Editing a nanobody against a fibronectin type-III domain

An arginine stood out on the strands of the target site, a long, positively charged side chain in a surface rich in valine and leucine. The target was a fibronectin type-III domain-containing protein from Trichonephila clavata, and the binder was a nanobody. All structures and outcomes here came from prediction rather than measurement, and real binding may differ.

Target sequence: MRKIITKLVINSIQLFLSGQPDPVRNCVLTNRSQTWLMVDCEAGYNGGLPQRFHLDVYNSAVDHLQLNMTSNDAPVFSVGNLPPGTPFVLVIYASNEKGKSNSVALLGNTLSIRDQENGKIQ

Starting nanobody: QVQLVESGGGLVQAGGSLRLSCAASERGVIIEVAGWFRQAPGKEREFVAAIIMSTGRTDYADSVKGRFTISRDNNKNTISLQMNSLKPEDTAVYYCAAVRLIRRGGLVKPRLHWGQGTQVTVSS

The predicted pose of the binder on its target:
């Protein structure tokens, strides 16, 4: 079998035997501040192909996507520049050339800025 | 269309216990993560506890660790918050929260639902 044909057959077998990644596991918010959150998950099986990890951050006060991030190494994210005192939904998933894993969700919030809001009209 | 129904609030003396419950109104709806927030008069709503419905993993605010326990019952699509060693500082309206993931055309978008709130008052 010629060198080029052999490489194409091997690549086709790898793609055929591979699948989308498994979901990340054991996700936690490991740190919180007034303006940032840390997400730490365990990677699942990559499906037989190199995988990447994604974080979508939804601002639940206004129900829209605040930002997204991608990590090539591990499902660990540091998300800054967030509004304080705000609930967020965090959606985490993996992807490879075959597709996306099922998503997992976290519910959390940034801490309130301690100011002189006591007694003021909101 | 998911409605969350809270129960179990009330008046209790410091050192006492209460158990809050929250049930989703519609069966067959998959809740991914659920939890509790609270809001005292003149303050912002703050996180109390959350639980991942599929695994049972929990997360707690530092102010309640060791005193409060969140739990789930996937058969009834409910969560509970056992509150022990209550302090006057725990006085607040407690809100149930639940997250669903909506699949639409290959995209996944979360939807956060809130309950109406239940009053917890801790007297000294």
């Amino acid at each position: 079998m010629r060198k080029i044909i052999t490489k194409l057959v091997i690549n086709s077998i790898q793609l055929f035997l591979s699948g989308q990644p498994d979901p990340v596991r054991n996700c936690v918010l490991t740190n919180r501040s007034q303006t940032w959150l840390m997400v730490d998950c365990e990677a699942g099986y990559n499906g037989g192909l190199p995988q990447r990890f994604h974080l979508d951050v939804y601002n639940s006060a206004v129900d829209h996507l605040q930002l997204n991030m991608t990590s090539n190494d591990a499902p660990v994210f540091s998300v800054g520049n967030l509004p304080p005192g705000t609930p967020f939904v965090l959606v985490i998933y993996a992807s490879n050339e075959k597709g996306k894993s099922n998503s997992v969700a976290l519910l959390g919030n940034t801490l309130s800025i301690r100011d002189q809001e006591n007694g003021k009209i909101q | 269309q998911v409605q969350l129904v809270e129960s179990g609030g009330g008046l209790v003396q410091a050192g006492g216990s209460l158990r809050l419950s929250c049930a989703a109104s519609e069966r067959g709806v998959i809740i991914e993560v659920a939890g509790w927030f609270r809001q005292a008069p003149g303050k912002e709503r703050e996180f109390v506890a959350a639980i991942i419905m599929s695994t049972g993993r929990t997360d707690y605010a530092d102010s309640v660790k060791g005193r409060f326990t969140i739990s789930r019952d996937n058969n009834k699509n409910t969560i509970s918050l056992q509150m022990n060693s209550l302090k006057p500082e725990d006085t607040a309206v407690y809100y149930c929260a639940a997250v669903r993931l909506i699949r639409r055309g290959g995209l996944v978008k979360p939807r956060l639902h809130w309950g109406q709130g239940t009053q917890v008052t801790v007297s000294s």

Numbering ran sequentially along each chain, without an antibody scheme. In the starting model, the target's arginine, R32, formed a salt bridge with the binder's D59, while CDR3 lay across target Y58, V89 and V91. Each variant was made by editing the parent, the best design so far, and was compared with it.

K109D with P110V, both in CDR3, was predicted to be severely damaging. In the parent, K109 lay against target Y58, and P110 against target Y58, V89 and V91. The variant had no reliable docked model. Reversing a charge and removing proline's backbone constraint could each have unsettled this stretch.

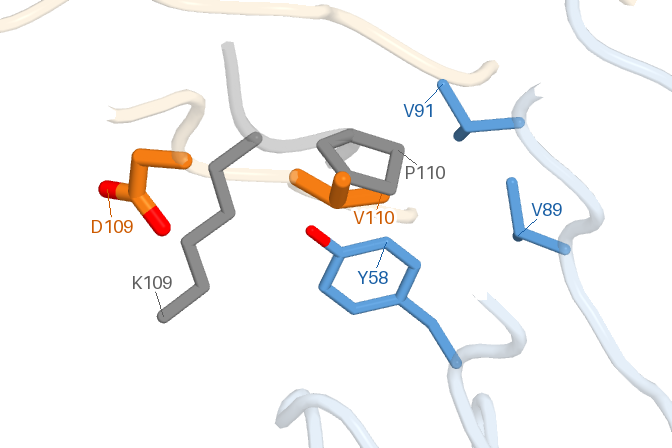
K109D and P110V are shown by target Y58, V89 and V91, with old side chains gray, new ones orange and target residues blue. Here and below, any dashes link polar atoms that lie close in one sampled model; the text goes by what most predictions agree on, which may be fewer bonds.

I52H in CDR2 with R103K in CDR3 improved the modelled interface. I52 had only grazed target A105 and L106, whereas H52 hydrogen-bonded to the A105 backbone and rested on L106. Position 103 brushed target N102 either way. Histidine was the likelier contributor, since its ring can pair with an exposed strand backbone as isoleucine's side chain cannot. This variant became the parent.

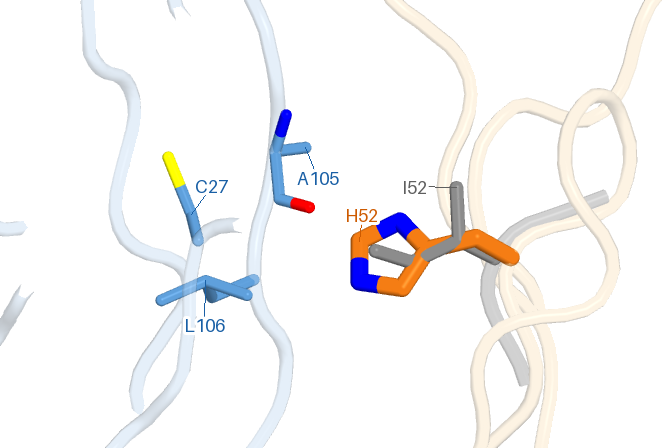
I52H is shown with target C27, A105 and L106.

The CDR3 pair V99F and L101T was computed to be highly unfavorable. V99 had sat on target V89 and L101 on target S103, but the variant could not be placed with confidence. Phenylalanine may have been too bulky for a space that fitted valine, though the threonine could also have mattered.

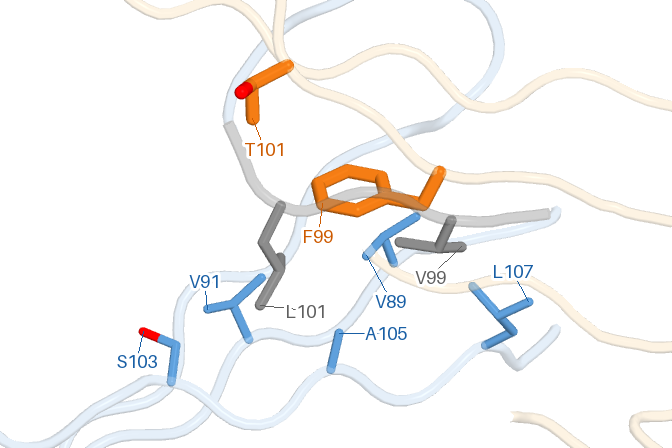
V99F and L101T appear with target V89, V91, S103, A105 and L107.

With G35D in CDR1 and P110A in CDR3, the modelled interface deteriorated sharply. No dependable binding arrangement emerged. G35 had been at the edge of target L107, so aspartate may have put a charge against a hydrophobic surface, while alanine offered less than proline to cover target Y58, V89 and V91.

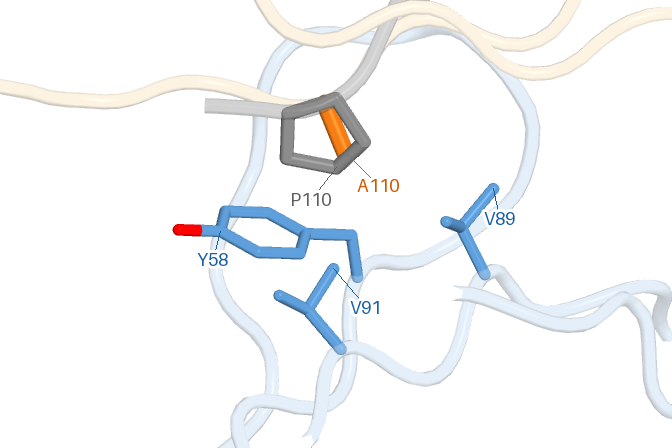
P110A is drawn beside target Y58, V89 and V91.

R57H in CDR2, together with V99L and L112I in CDR3, was predicted to impair binding. The nanobody shifted, and position 57 moved from target N26 to V28. L99 added target A105 to its V89 contact, and binder L101 reached target V91. However, I112 traded target V89 and L107 for S60, and the framework's F47 and W114 lost target R32 and P87. Even conservative swaps, it seemed, could cost contacts some distance away.

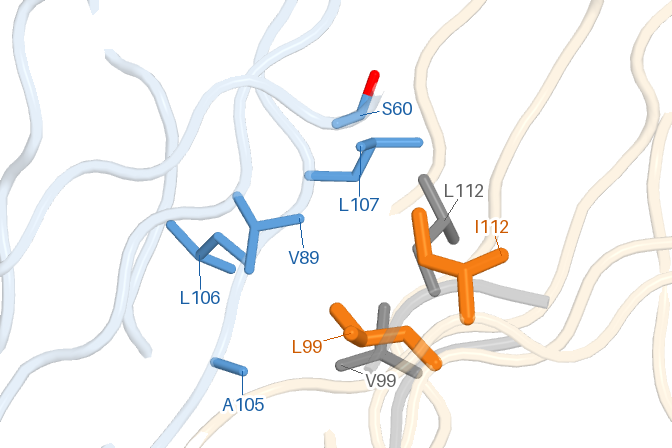
V99L and L112I are shown among target S60, V89, A105, L106 and L107.

R57I with K109M was predicted to be neutral, so the parent was kept. Isoleucine lay on target N26 as arginine had, while methionine made only a glancing contact with target Y58. Neither positive charge appeared essential in this parent.

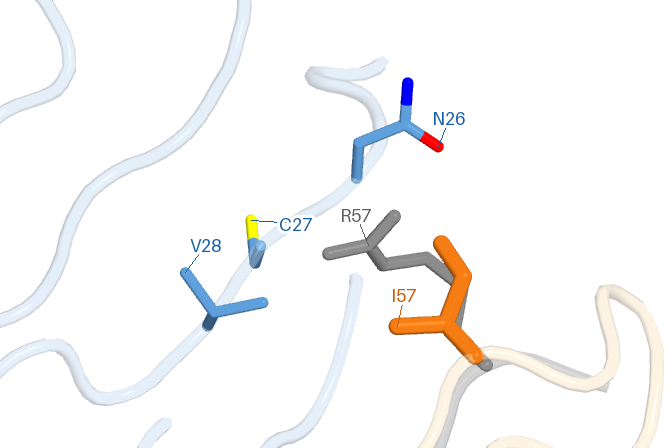
R57I appears with target N26, C27 and V28.

V33A in CDR1, with H52I and S54E in CDR2, was predicted to be strongly deleterious. V33 had covered target A105 and L107, but alanine hardly reached A105. I52 kept target L106 without the backbone hydrogen bond, and framework F37 lost target L107. Position 54 had no lasting target contact as either residue. The combined losses could explain the drop, but their shares were unknown.

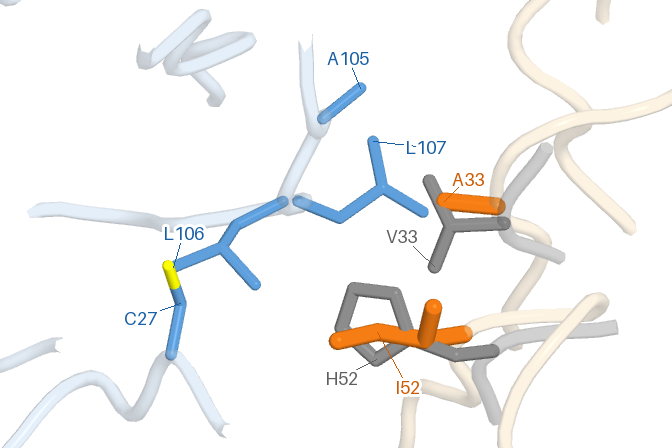
H52I and V33A are drawn with target C27, A105, L106 and L107.

A34Y in CDR1 with R57L left the modelled interface about the same, and neither edit was kept. A34 had skimmed target L107, and the larger tyrosine found no steady partner. Leucine maintained the contact with target N26, again suggesting that an aliphatic side chain could stand in for arginine there.

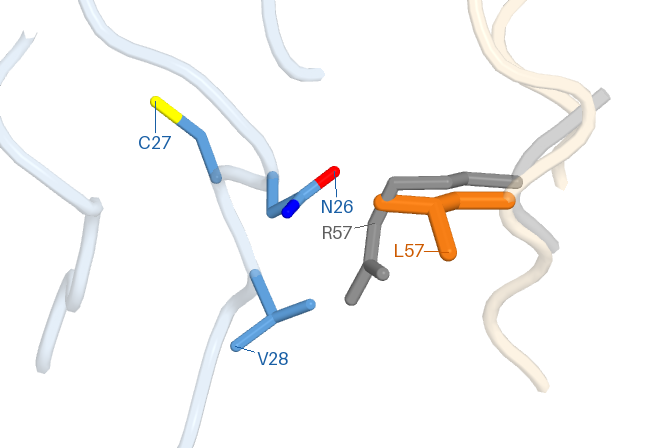
R57L is shown beside target N26, C27 and V28.

R57I with L101E was predicted to be beneficial and gave the new parent. I57 stayed on target N26, while E101 gave up leucine's contact with target S103. Elsewhere, binder F37 lost target L107, but E32 in CDR1 settled onto target V104 and A105 and hydrogen-bonded to the A105 backbone. Because R57I had been neutral alongside K109M, L101E may have allowed this rearrangement, although it was never tried alone.

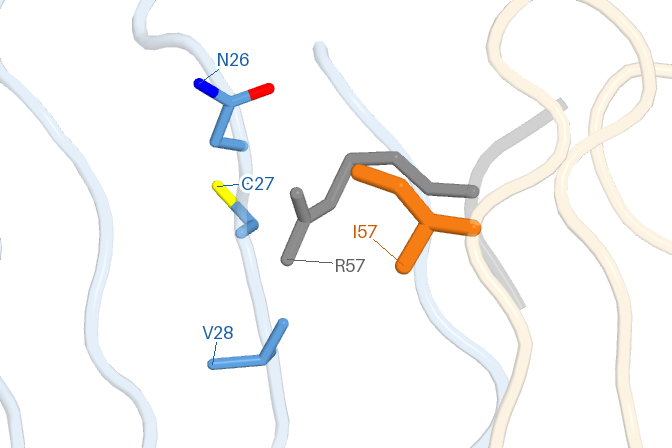
R57I is drawn with target N26, C27 and V28.

E32D with P110L was predicted to impair binding greatly. The variant yielded no trustworthy complex. Aspartate, one carbon shorter than glutamate, may have fallen short of target V104 and A105. Leucine kept position 110 hydrophobic, but lacked the compact ring that had fitted against target Y58, V89 and V91.

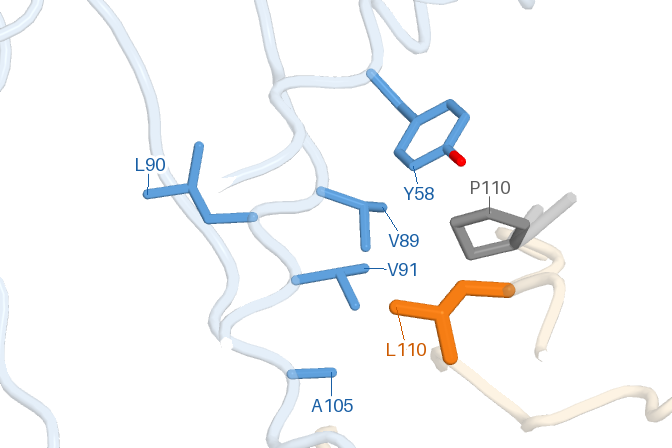
P110L, overlaid on the parent's pose, is shown with target Y58, V89, L90, V91 and A105.

The modelled interface deteriorated badly with E32L, R111K and L112I. In the parent, E32 bonded to the target A105 backbone, R111 in CDR3 formed a salt bridge with target D63, and L112 lay on target S60 and L107. The variant's position was too uncertain to trace these contacts. Leucine's side chain cannot hydrogen-bond, and the other two edits changed shape despite preserving chemistry, so any of them could have contributed.

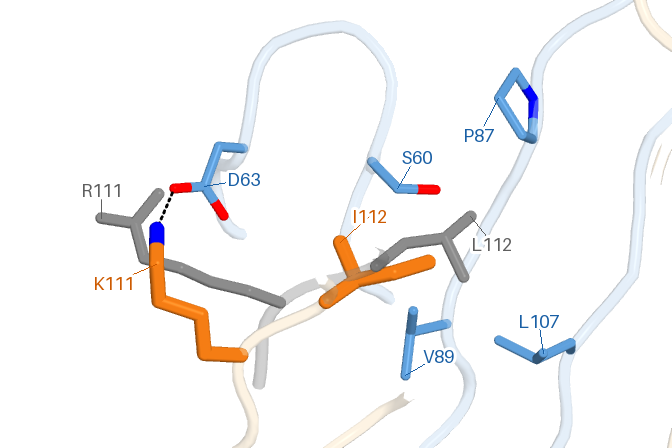
L112I and R111K appear with target S60, D63, P87, V89 and L107.

H52G with K103Y was computed to be very unfavorable. Glycine lost histidine's hydrogen bond to the target A105 backbone and made no steady contact in its place. Tyrosine only brushed target S103, where lysine had brushed both N102 and S103. The missing histidine was the more plausible cause.

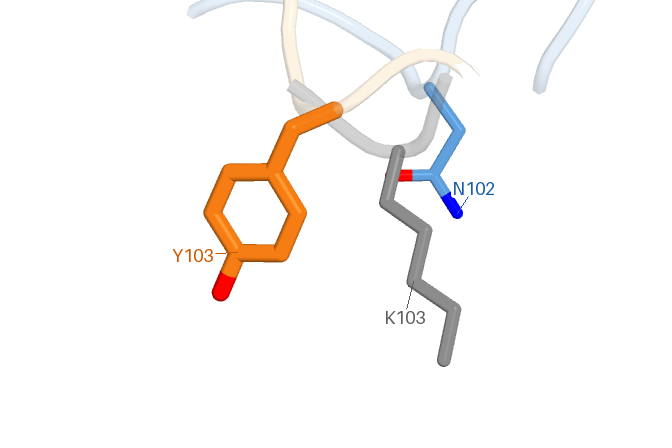
K103Y is drawn near target N102.

D59L in CDR2 with G106A in CDR3 was predicted to be highly damaging. Leucine could not replace aspartate's salt bridge with target R32, and no convincing docking was found. G106 had only skirted target D56 and Y93, but glycine permits backbone turns that alanine resists, so the loop may also have suffered.

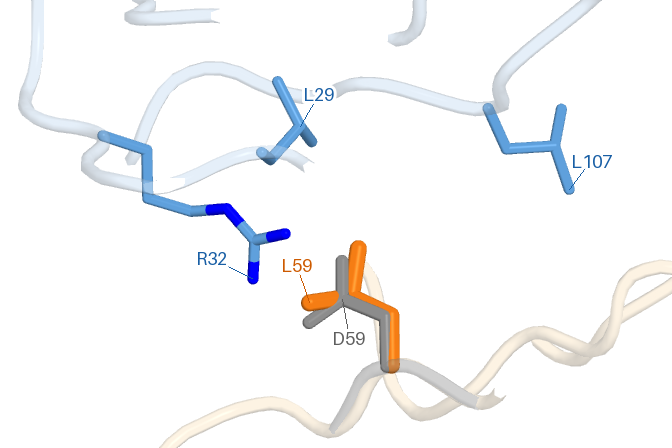
D59L, superposed on the parent's pose, is shown with target L29, R32 and L107.

V33A, T55S in CDR2 and the reversion K103R were together predicted to be advantageous, and all were carried forward. Position 33 moved from target A105 and L107 to L106, and binder I57 gained target V28. S55 came within grazing distance of target N26, R103 stayed peripheral near target N102, and binder G105 lost a backbone hydrogen bond to target S103. V33A had earlier been part of a much poorer variant, so its effect may have depended on its company, here including an intact H52.

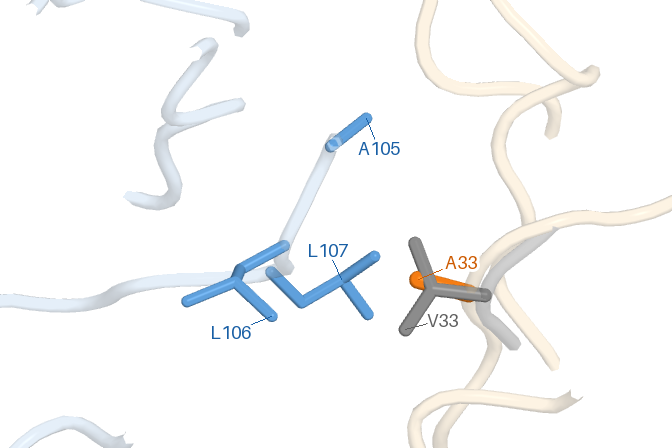
V33A is shown with target A105, L106 and L107.

S55N, with R103Q and G105Y in CDR3, was computed to be unfavorable. N55 hydrogen-bonded to target N26, which serine had only grazed, and position 103 still skimmed target N102. G105 had scarcely met target K100, whereas Y105 lay against target D56, Y58, V91 and Y93 and hydrogen-bonded to the first two. Binder H52 regained its bond to the target A105 backbone, but both it and A33 left target L106. That lost packing may have outweighed the many gains, though the contacts did not settle the matter.

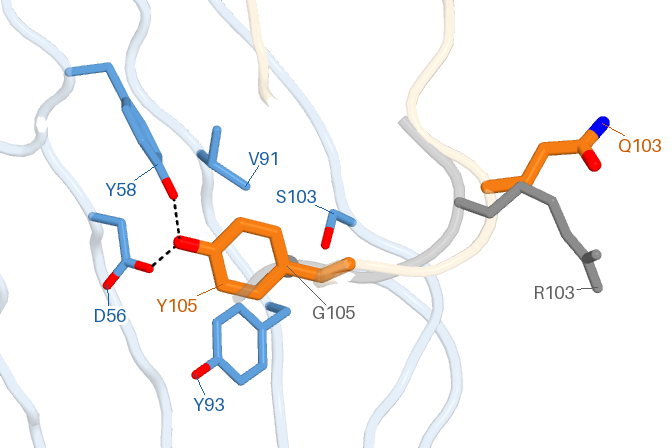
G105Y and R103Q appear with target D56, Y58, V91, Y93 and S103.

The CDR3 edits A97I and R111N were predicted to be severely deleterious. The variant had no well-defined place on the target. Asparagine lacked the length and charge of R111's bridge to target D63, and isoleucine may have crowded the base of the loop, where A97 had just reached target L107.

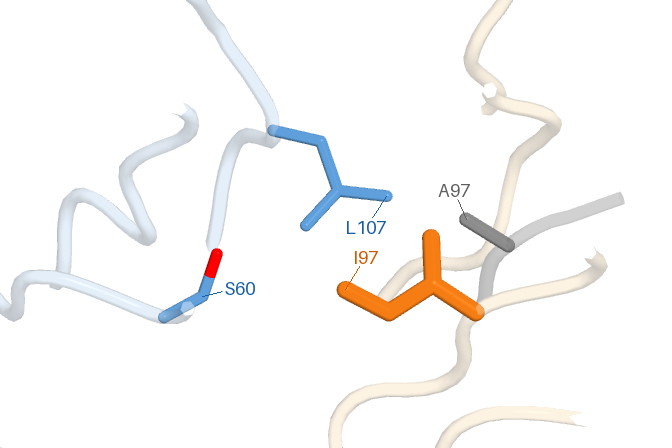
A97I is drawn beside target S60 and L107.

G105D with K109Q made the modelled interface deteriorate steeply, and the parent stood. K109 had rested on target Y58 and hydrogen-bonded to the target D63 backbone, while G105 had been marginally in touch with target K100. The variant could not be docked reliably. Both edits made CDR3 more negative near an acidic part of the target, a possible cause, though losing glycine's flexibility was another.

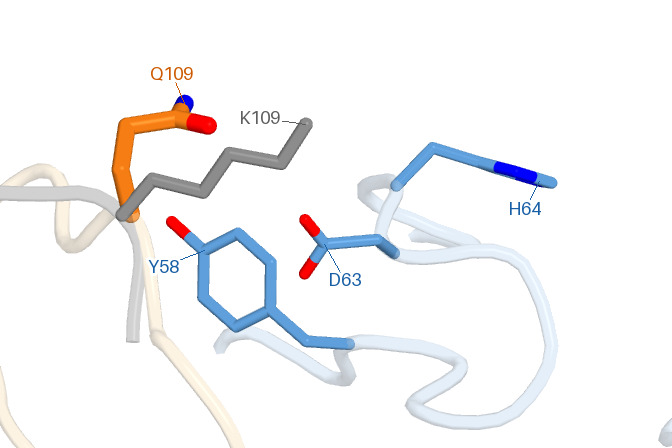
K109Q is shown with target Y58, D63 and H64.

The best design overall carried V33A, I52H, T55S, R57I and L101E. Its interface was confidently modelled and was predicted to be far better than the starting one.

Final nanobody: QVQLVESGGGLVQAGGSLRLSCAASERGVIIEAAGWFRQAPGKEREFVAAIHMSSGITDYADSVKGRFTISRDNNKNTISLQMNSLKPEDTAVYYCAAVREIRRGGLVKPRLHWGQGTQVTVSS

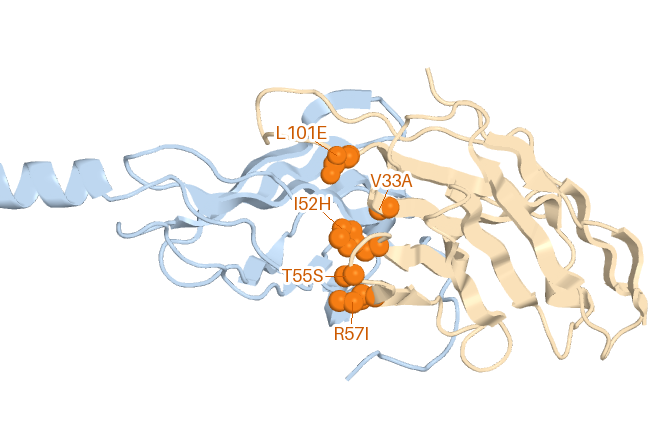
The whole final complex is shown with the target pale blue, the binder pale orange and the side chains that differ from the start as orange spheres.

On this target, the predictions favored a close-fitting hydrophobic center with charge pairs at its edges. Binder P110 covered target Y58, V89 and V91, supported by V99 on V89 and L112 on V89 and L107. The framework aromatics F37 and W114 lay on target P87, and F47 on target R32. An acid at binder position 59 met target R32, and arginine at 111 met target D63.

Along the target strand from V104 to L106, the predictions favored glutamate at binder position 32, alanine at 33 and histidine at 52. In the final model E32 supplied the backbone hydrogen bond, while H52 and A33 packed against the strand. Position 57 accepted aliphatic side chains, and 101 did not need its hydrophobic contact.

The predictions argued against replacing P110, shortening E32, removing H52, disturbing either salt bridge, or adding bulk at binder positions 97 and 99. These cautions came from combined edits, so each described a risk rather than an isolated effect. Extra contacts, like those of binder Y105, were not enough to ensure a predicted gain.